# Substitutions in a minibinder against Fas apoptotic inhibitory molecule 1

The target was a sequence from Fas apoptotic inhibitory molecule 1 (isoform X2, from Neoptera), possibly a single domain: MMMGDVVAFWDVPLSDGIHHIEFEHGTTSGKRIIRVNGKEVVHRDWMFKLVGDELFSVGSARCLIKVEPVGGFSYSYSLEVNGKSYQRFTEIQSKAIKTWIVHVRNETFRVVLEKDTLDVWANGKKLEVMHGLQILNELHLYIRTQHQTSIPVDHH

The starting design was a 90-residue minibinder: MSSYRRFMRRLYRRLKDYGPEEAKIIAIIAAFLLRGSPPPTEPDVEFYRRADDDGPYDEFVIRANGEEIIIRDADPPDDIPAEFLRFFRE

This is the structural model for those sequences.
Amino acid sequence: MMMGDVVAFWDVPLSDGIHHIEFEHGTTSGKRIIRVNGKEVVHRDWMFKLVGDELFSVGSARCLIKVEPVGGFSYSYSLEVNGKSYQRFTEIQSKAIKTWIVHVRNETFRVVLEKDTLDVWANGKKLEVMHGLQILNELHLYIRTQHQTSIPVDHH
Amino acid sequence: MSSYRRFMRRLYRRLKDYGPEEAKIIAIIAAFLLRGSPPPTEPDVEFYRRADDDGPYDEFVIRANGEEIIIRDADPPDDIPAEFLRFFRE
């Protein structure tokens, strides 16, 4: 099979969305094209070196595509995200964020909670409305009082 | 905001055996999506544990103010108490 077109794909789950990465590699020309969500972010028409690394950004993440030889004009392609292998990054991400698919009024939303900050994202935008923050704060206070004794501590 | 606070508390209490963190977040999502109209005092909630070709998922259907909100958890917990499951039809 001719390997002059797209040779690798990755889906990178971030709080603002699932980002689709396409990598195109010319196995004889050294051509390299990286597309993120369909938009070219790296474009090299021809290169003497057929292998090597390409650094680029996806949202807040730093990504690295590694092109390594495996024999003849055959290559392996791997992605690192924020200095970790793709597999390790996705494992960490599954513990760091919780994702829900929400359907209402014939609309579908990806809703993300960042577990350490308690920030909530909907369809690529952080919820910045005062009502969202006020509701979250009131729920946290309610849960806390259900688990604590009623003896307040006054610190001057 | 007292109607939202009461709705969130009752929804949380209804769902806490599924997972306390999950119940809190589902209540927040529901309250946020119902913003702009006071929610009812009692949440109307259905729960379904399902599977498709992509694997298991849990689905919550929350009805309020003539609206239906469907929340899907594509990474459902393995261990939920049987008493929670008896509360809902599978």

The site combined strands with a helical stretch. The binder's third strand paired with the target's I101 and H103 through backbone hydrogen bonds, flanked by salt bridges to target K98 and R105. Its first two helices rested hydrophobic side chains on target W100, V102, V111, I135 and L139.

All structures and binding changes here were predicted by a computational model, not measured. Each step was compared with the parent, the best design up to that point.

Step 1. M8K+K16R ranked about the same as the parent and was not kept. In the binder's first helix, M8 had leaned on target I135, whereas lysine found no lasting partner and the binder shifted. Position 16 made no stable contact with either side chain.

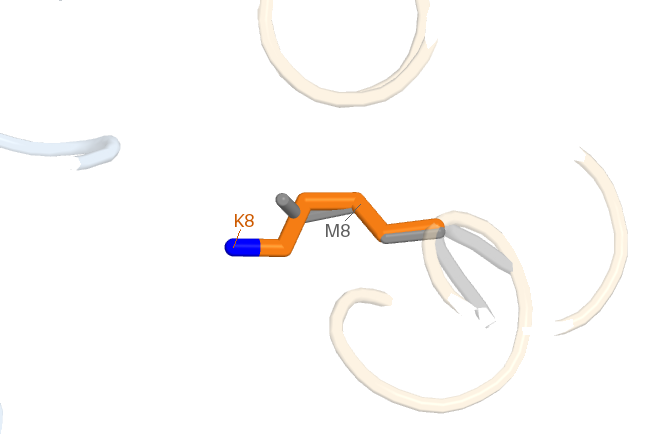
M8K, with the old side chain gray and the new one orange; target residues, blue in other close-ups, were too distant to draw. In every panel, a dashed line is a polar contact in that particular model; the text counts only contacts that most of the models share.

Step 2. I70F+R72V left predicted affinity essentially unchanged, so the parent stayed. Both strand positions kept their backbone hydrogen bonds, to target H103 and I101 respectively, and F70 lay against H103 as isoleucine had. Strands pair through the main chain, which probably explains the tolerance.

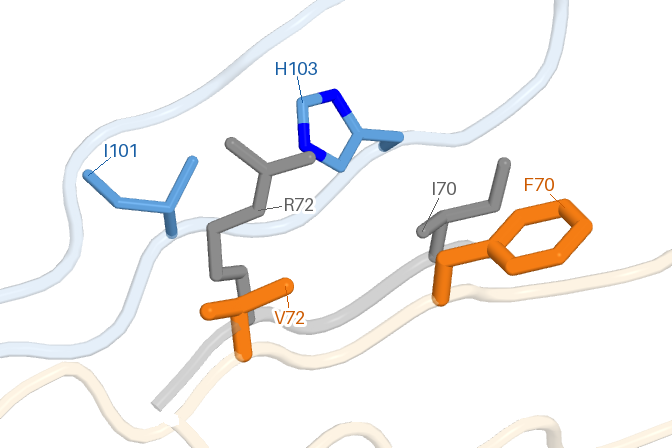
I70F+R72V beside target I101 and H103.

Step 3. R35I+R72G ranked far worse. The binder could no longer be placed reliably on the target. Its loop residue R35 had made no lasting contact, while R72 had paired with target I101. Since valine had been tolerated at 72, glycine's flexibility may have loosened the strand, although R35I could also have contributed.

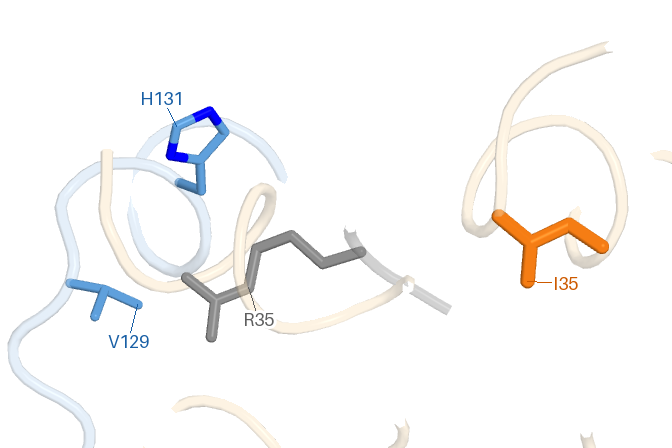
R35I laid onto the parent's pose, near target V129 and H131.

Step 4. The predicted effect of I69W+I70S was strongly negative. Binder I69 and I70 had rested on target V104 and H103, and the variant had no dependable binding arrangement. Tryptophan may have been too bulky, or serine too small and polar to support the strand.

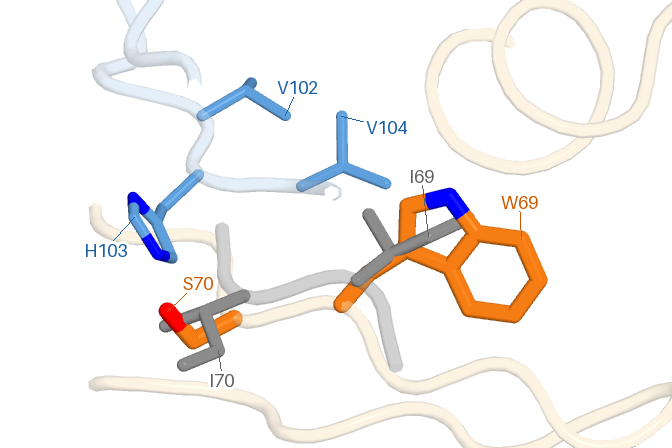
I69W+I70S laid onto the parent's pose, with target V102, H103 and V104.

Step 5. With E68Y+D73Y, predicted affinity decreased sharply. Binder E68 had only grazed target H103 and V104, but D73 had formed a salt bridge with K98. Tyrosine cannot supply that negative charge, a plausible cause, though the new complex was too uncertain to inspect.

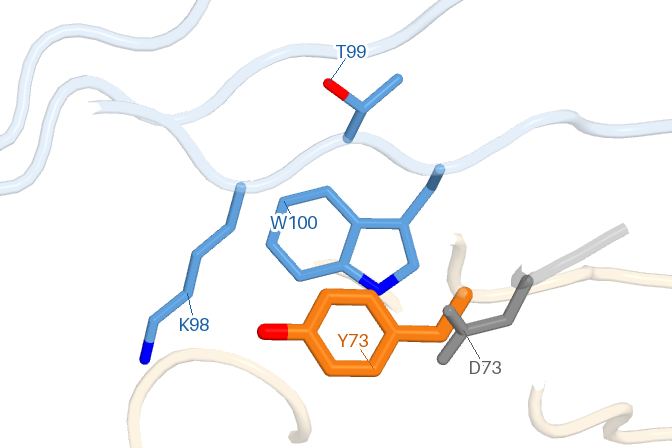
D73Y with target K98, T99 and W100.

Step 6. D17G+K24Y had a roughly neutral predicted effect and was set aside. Neither original residue had held a steady contact, and G17 made none. In a shifted pose, Y24 on the second helix reached target L136, L139 and I143, while binder Y12 met target Y142. The added packing brought no evident net gain.

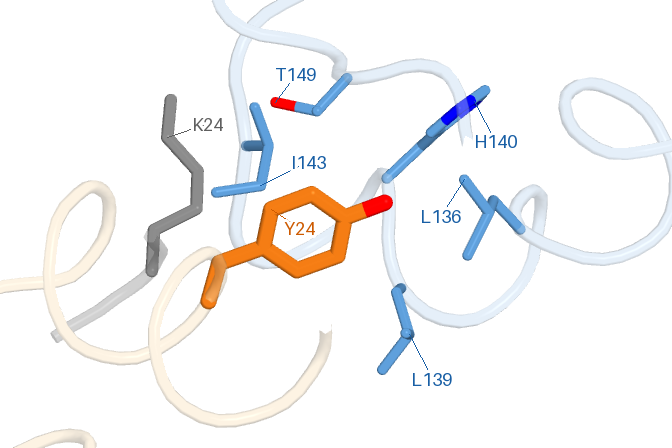
K24Y among target L136, L139, H140 and I143.

Step 7. I25A+R35K ranked far below the parent. I25, in the binder's second helix, had pressed against target W100, and the variant found no convincing placement. R35K preserved the charge at a position without stable contacts, so the likelier cause was alanine leaving the tryptophan ring poorly covered.

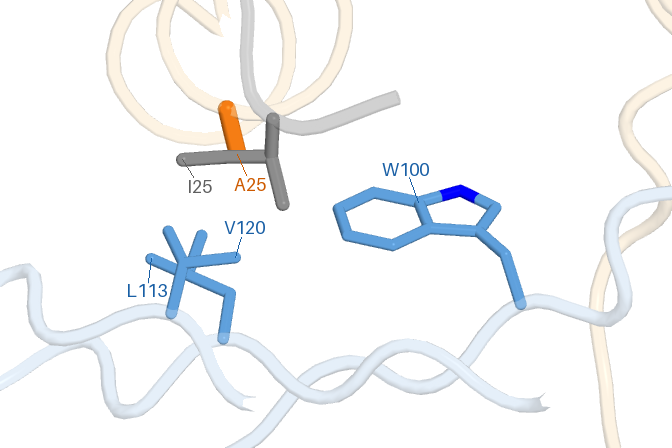
I25A facing target W100, L113 and V120.

Step 8. Predicted affinity held about level with D54G+R72E, and the parent was retained. Loop position 54 stayed out of the interface. The binder moved, but E72 kept the backbone bond to target I101 and added packing and a hydrogen bond with H103. Arginine again appeared dispensable here.

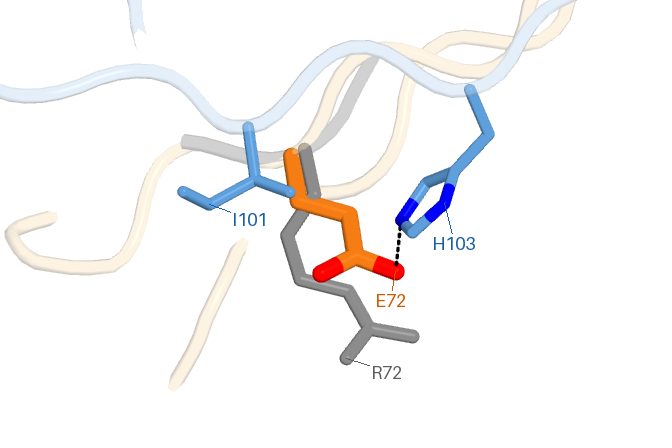
R72E next to target I101 and H103.

Step 9. E68S+I71A had a large negative predicted effect. Binder I71 had sat against target W100 and V102, whereas E68 had been marginal to the interface. No trustworthy pose emerged, but trimming isoleucine to alanine may have opened a gap in the hydrophobic packing.

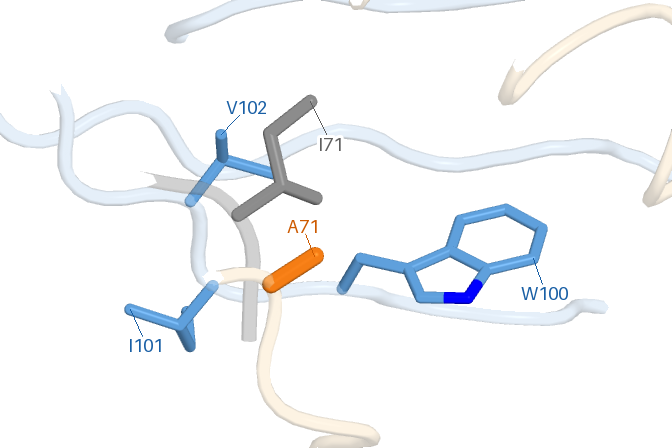
I71A opposite target W100, I101 and V102.

Step 10. E67Q+I69H ranked much worse. Glutamine removed the charge behind the binder's salt bridge to target R105, and histidine put a polar ring where isoleucine had met V104. Either could explain why the variant's position on the target became uncertain.

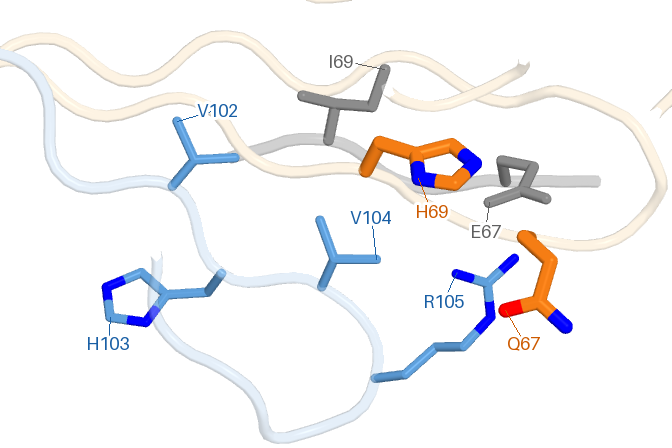
E67Q+I69H alongside target V102, H103, V104 and R105.

Step 11. R9S+I80K ranked better and became the parent. Neither position, in the first helix and a loop respectively, contacted the target steadily before or after, so the effect was presumably indirect. As the binder resettled, its Y18 hydrogen-bonded to target W100 and its I26 packed against the same residue. Binder A74 gained a backbone bond with target T99, while D75 lost one to K98.

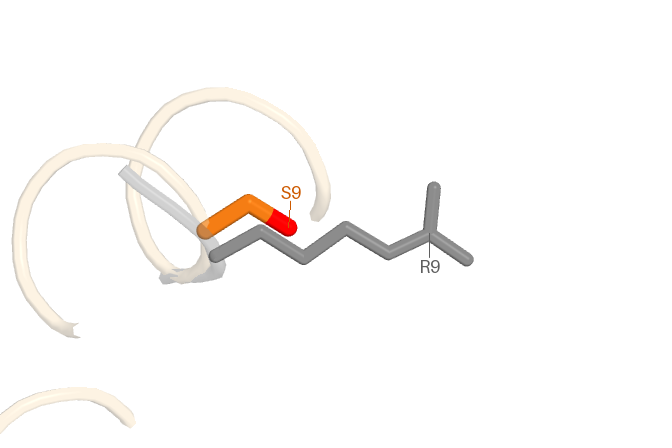
R9S, with the old binder laid onto the new pose and no target residue near enough to draw.

Step 12. E22L+F32V decreased predicted affinity greatly. In the second helix, F32 had covered target L139 and I143, while the smaller valine only brushed I135. L22 still lay against target W100, as glutamate had, but the pose changed and binder Y18 and I26 lost their contacts with it. Either substitution could have been responsible.

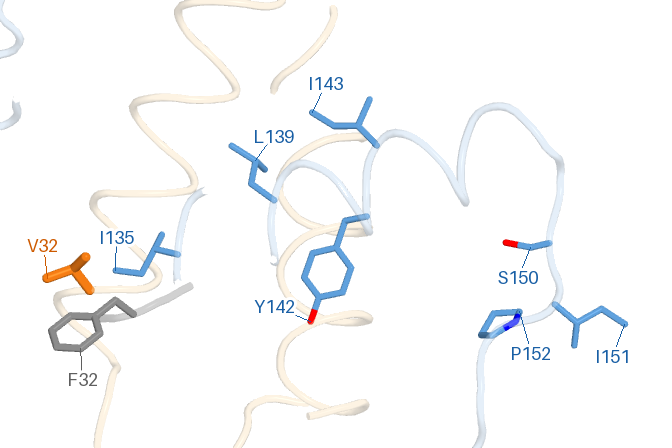
F32V with nearby target residues, including I135, L139, Y142 and I143.

Step 13. M1Q+E21T ranked level with the parent and was not carried forward. The binder's first residue only skimmed the target in either form. Position 21 traded target L118 for L113, and binder I28 slipped off L136, with little apparent net cost.

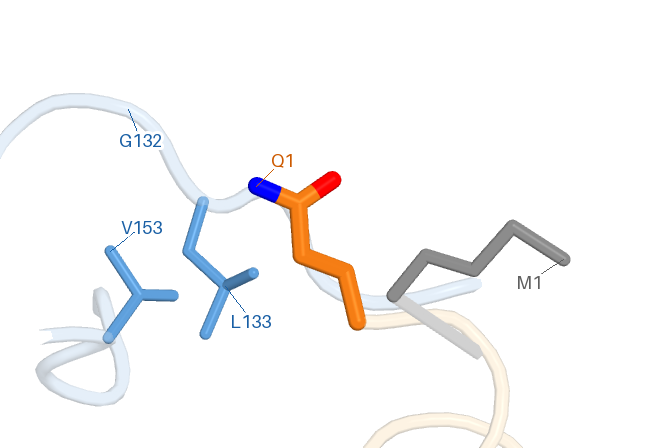
M1Q near target G132, L133 and V153.

Step 14. Predicted affinity increased with R5E+F32M, making this the new parent. Binder R5 had hydrogen-bonded to target N137; E5 instead bonded to H131 and rested on I135. M32 gave up phenylalanine's packing on L139 and I143 for a glancing contact with L127. In the shifted pose, binder M8 gained target G132 and I135, and Y12 gained L136. A better-seated first helix may explain the gain, though neither substitution was tested alone.

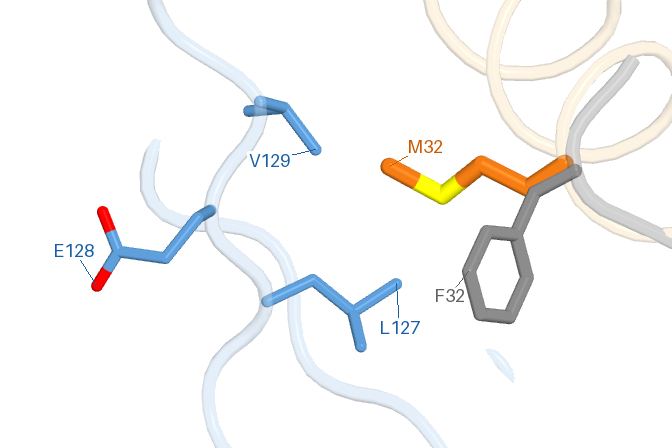
F32M beside target L127, E128 and V129.

Step 15. The predicted effect of K24Y+A74L was negative. Unlike in step 6, binder K24 now had contacts to lose, lying along target L133, L136 and H140 and hydrogen-bonding to N137. Tyrosine touched L136 and L139 without that bond. L74 packed against target I101 but lacked alanine's backbone bond to T99, so both changes may have cost something.

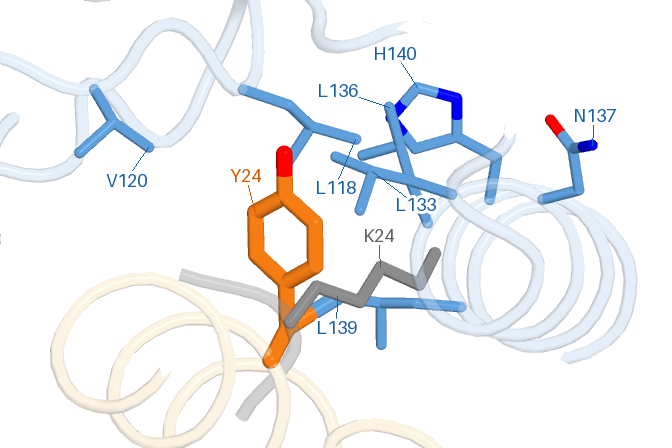
K24Y with surrounding target residues, including L133, L136, N137, L139 and H140.

Step 16. A31E+D73E ranked far worse. E73 kept the salt bridge to target K98, and position 31 still had no stable contact, so the local contacts did not explain the drop. The binder shifted, however, separating its E5 from target H131 and its Y12 and R13 from L139. The longer acid or the new charge in the second helix may have caused that movement.

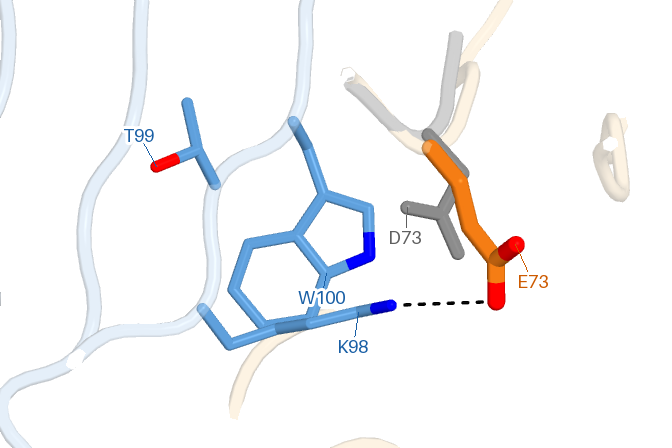
D73E with target K98, T99 and W100.

Step 17. E22T+D78G brought a large decrease in predicted affinity. Binder E22 had lain against target W100, which the shorter threonine scarcely reached, and E5 and M8 lost contacts with the target's helical stretch. Threonine suits helices less well than glutamate, which may have mattered. So might a looser loop at 78, although neither residue there engaged the target.

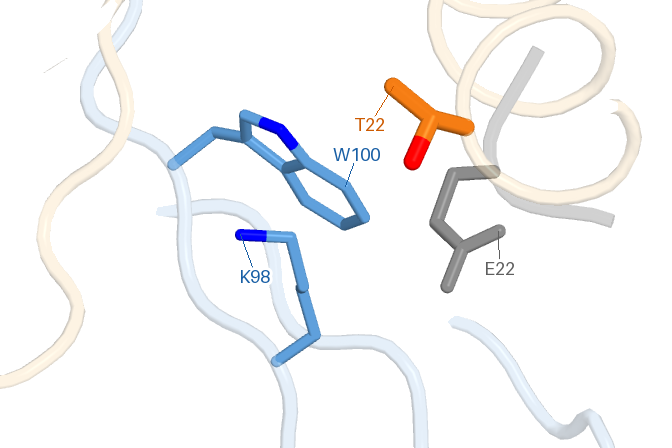
E22T near target K98 and W100.

Step 18. L33A+L34W ranked worse, leaving the parent in place. In the second helix, A33 preserved the backbone hydrogen bond to target R105 but lost leucine's packing against V104 and F109. W34, replacing a leucine with no steady contact, only grazed R105, apparently too little to compensate. Binder E5 and M8 again lost contacts as the pose changed.

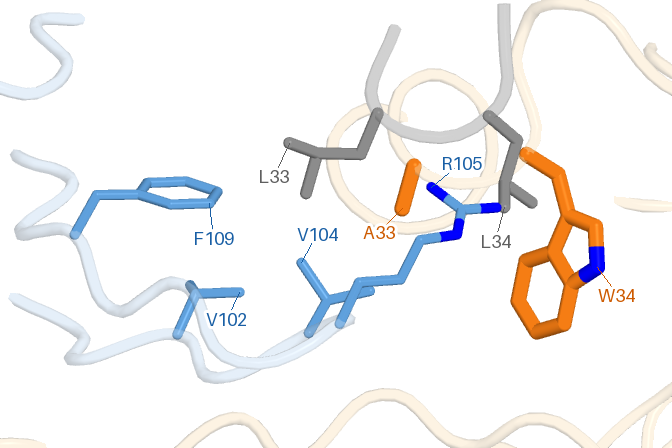
L33A+L34W with target V102, V104, R105 and F109.

The best design came from step 14, carried R5E+R9S+F32M+I80K, and ranked far better than the start, with a confidently predicted interface: MSSYERFMSRLYRRLKDYGPEEAKIIAIIAAMLLRGSPPPTEPDVEFYRRADDDGPYDEFVIRANGEEIIIRDADPPDDKPAEFLRFFRE

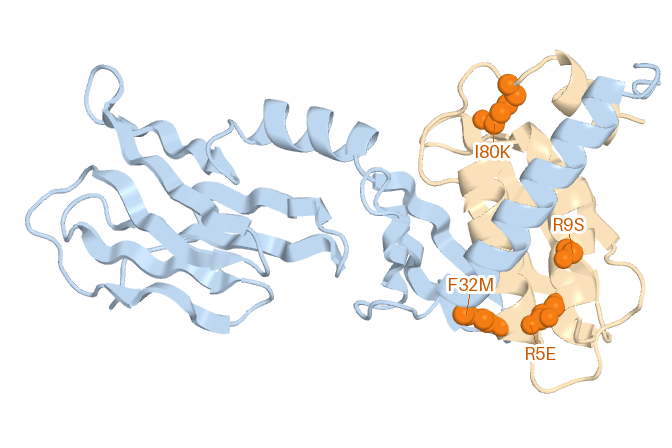
The final complex, with the target pale blue, the binder pale orange and the side chains that differ from the start as orange spheres.

For this target, the predictions favored a binder strand and adjoining loop that paired with target H103, I101 and T99 through positions 70, 72 and 74. Position 70 accepted isoleucine or phenylalanine, and 72 accepted arginine, valine or glutamate. Acids flanked the pairing, with binder E67 facing target R105, and D73 and D75 facing K98.

They also favored substantial aliphatic side chains at binder 25, 33, 69 and 71, covering target W100, V102, V104 and F109, with binder Y18, E22 and I26 further surrounding W100. Against the target's helical stretch, the preferred design combined packing from M8, Y12 and I28 with hydrogen bonds from E5, Y12 and K24.

The predictions argued against shrinking binder I25, L33 or I71 to alanine, putting a ring at 69 or glycine at 72, and replacing E22 or D73. Each of these warnings remains an inference, because every substitution came with a partner.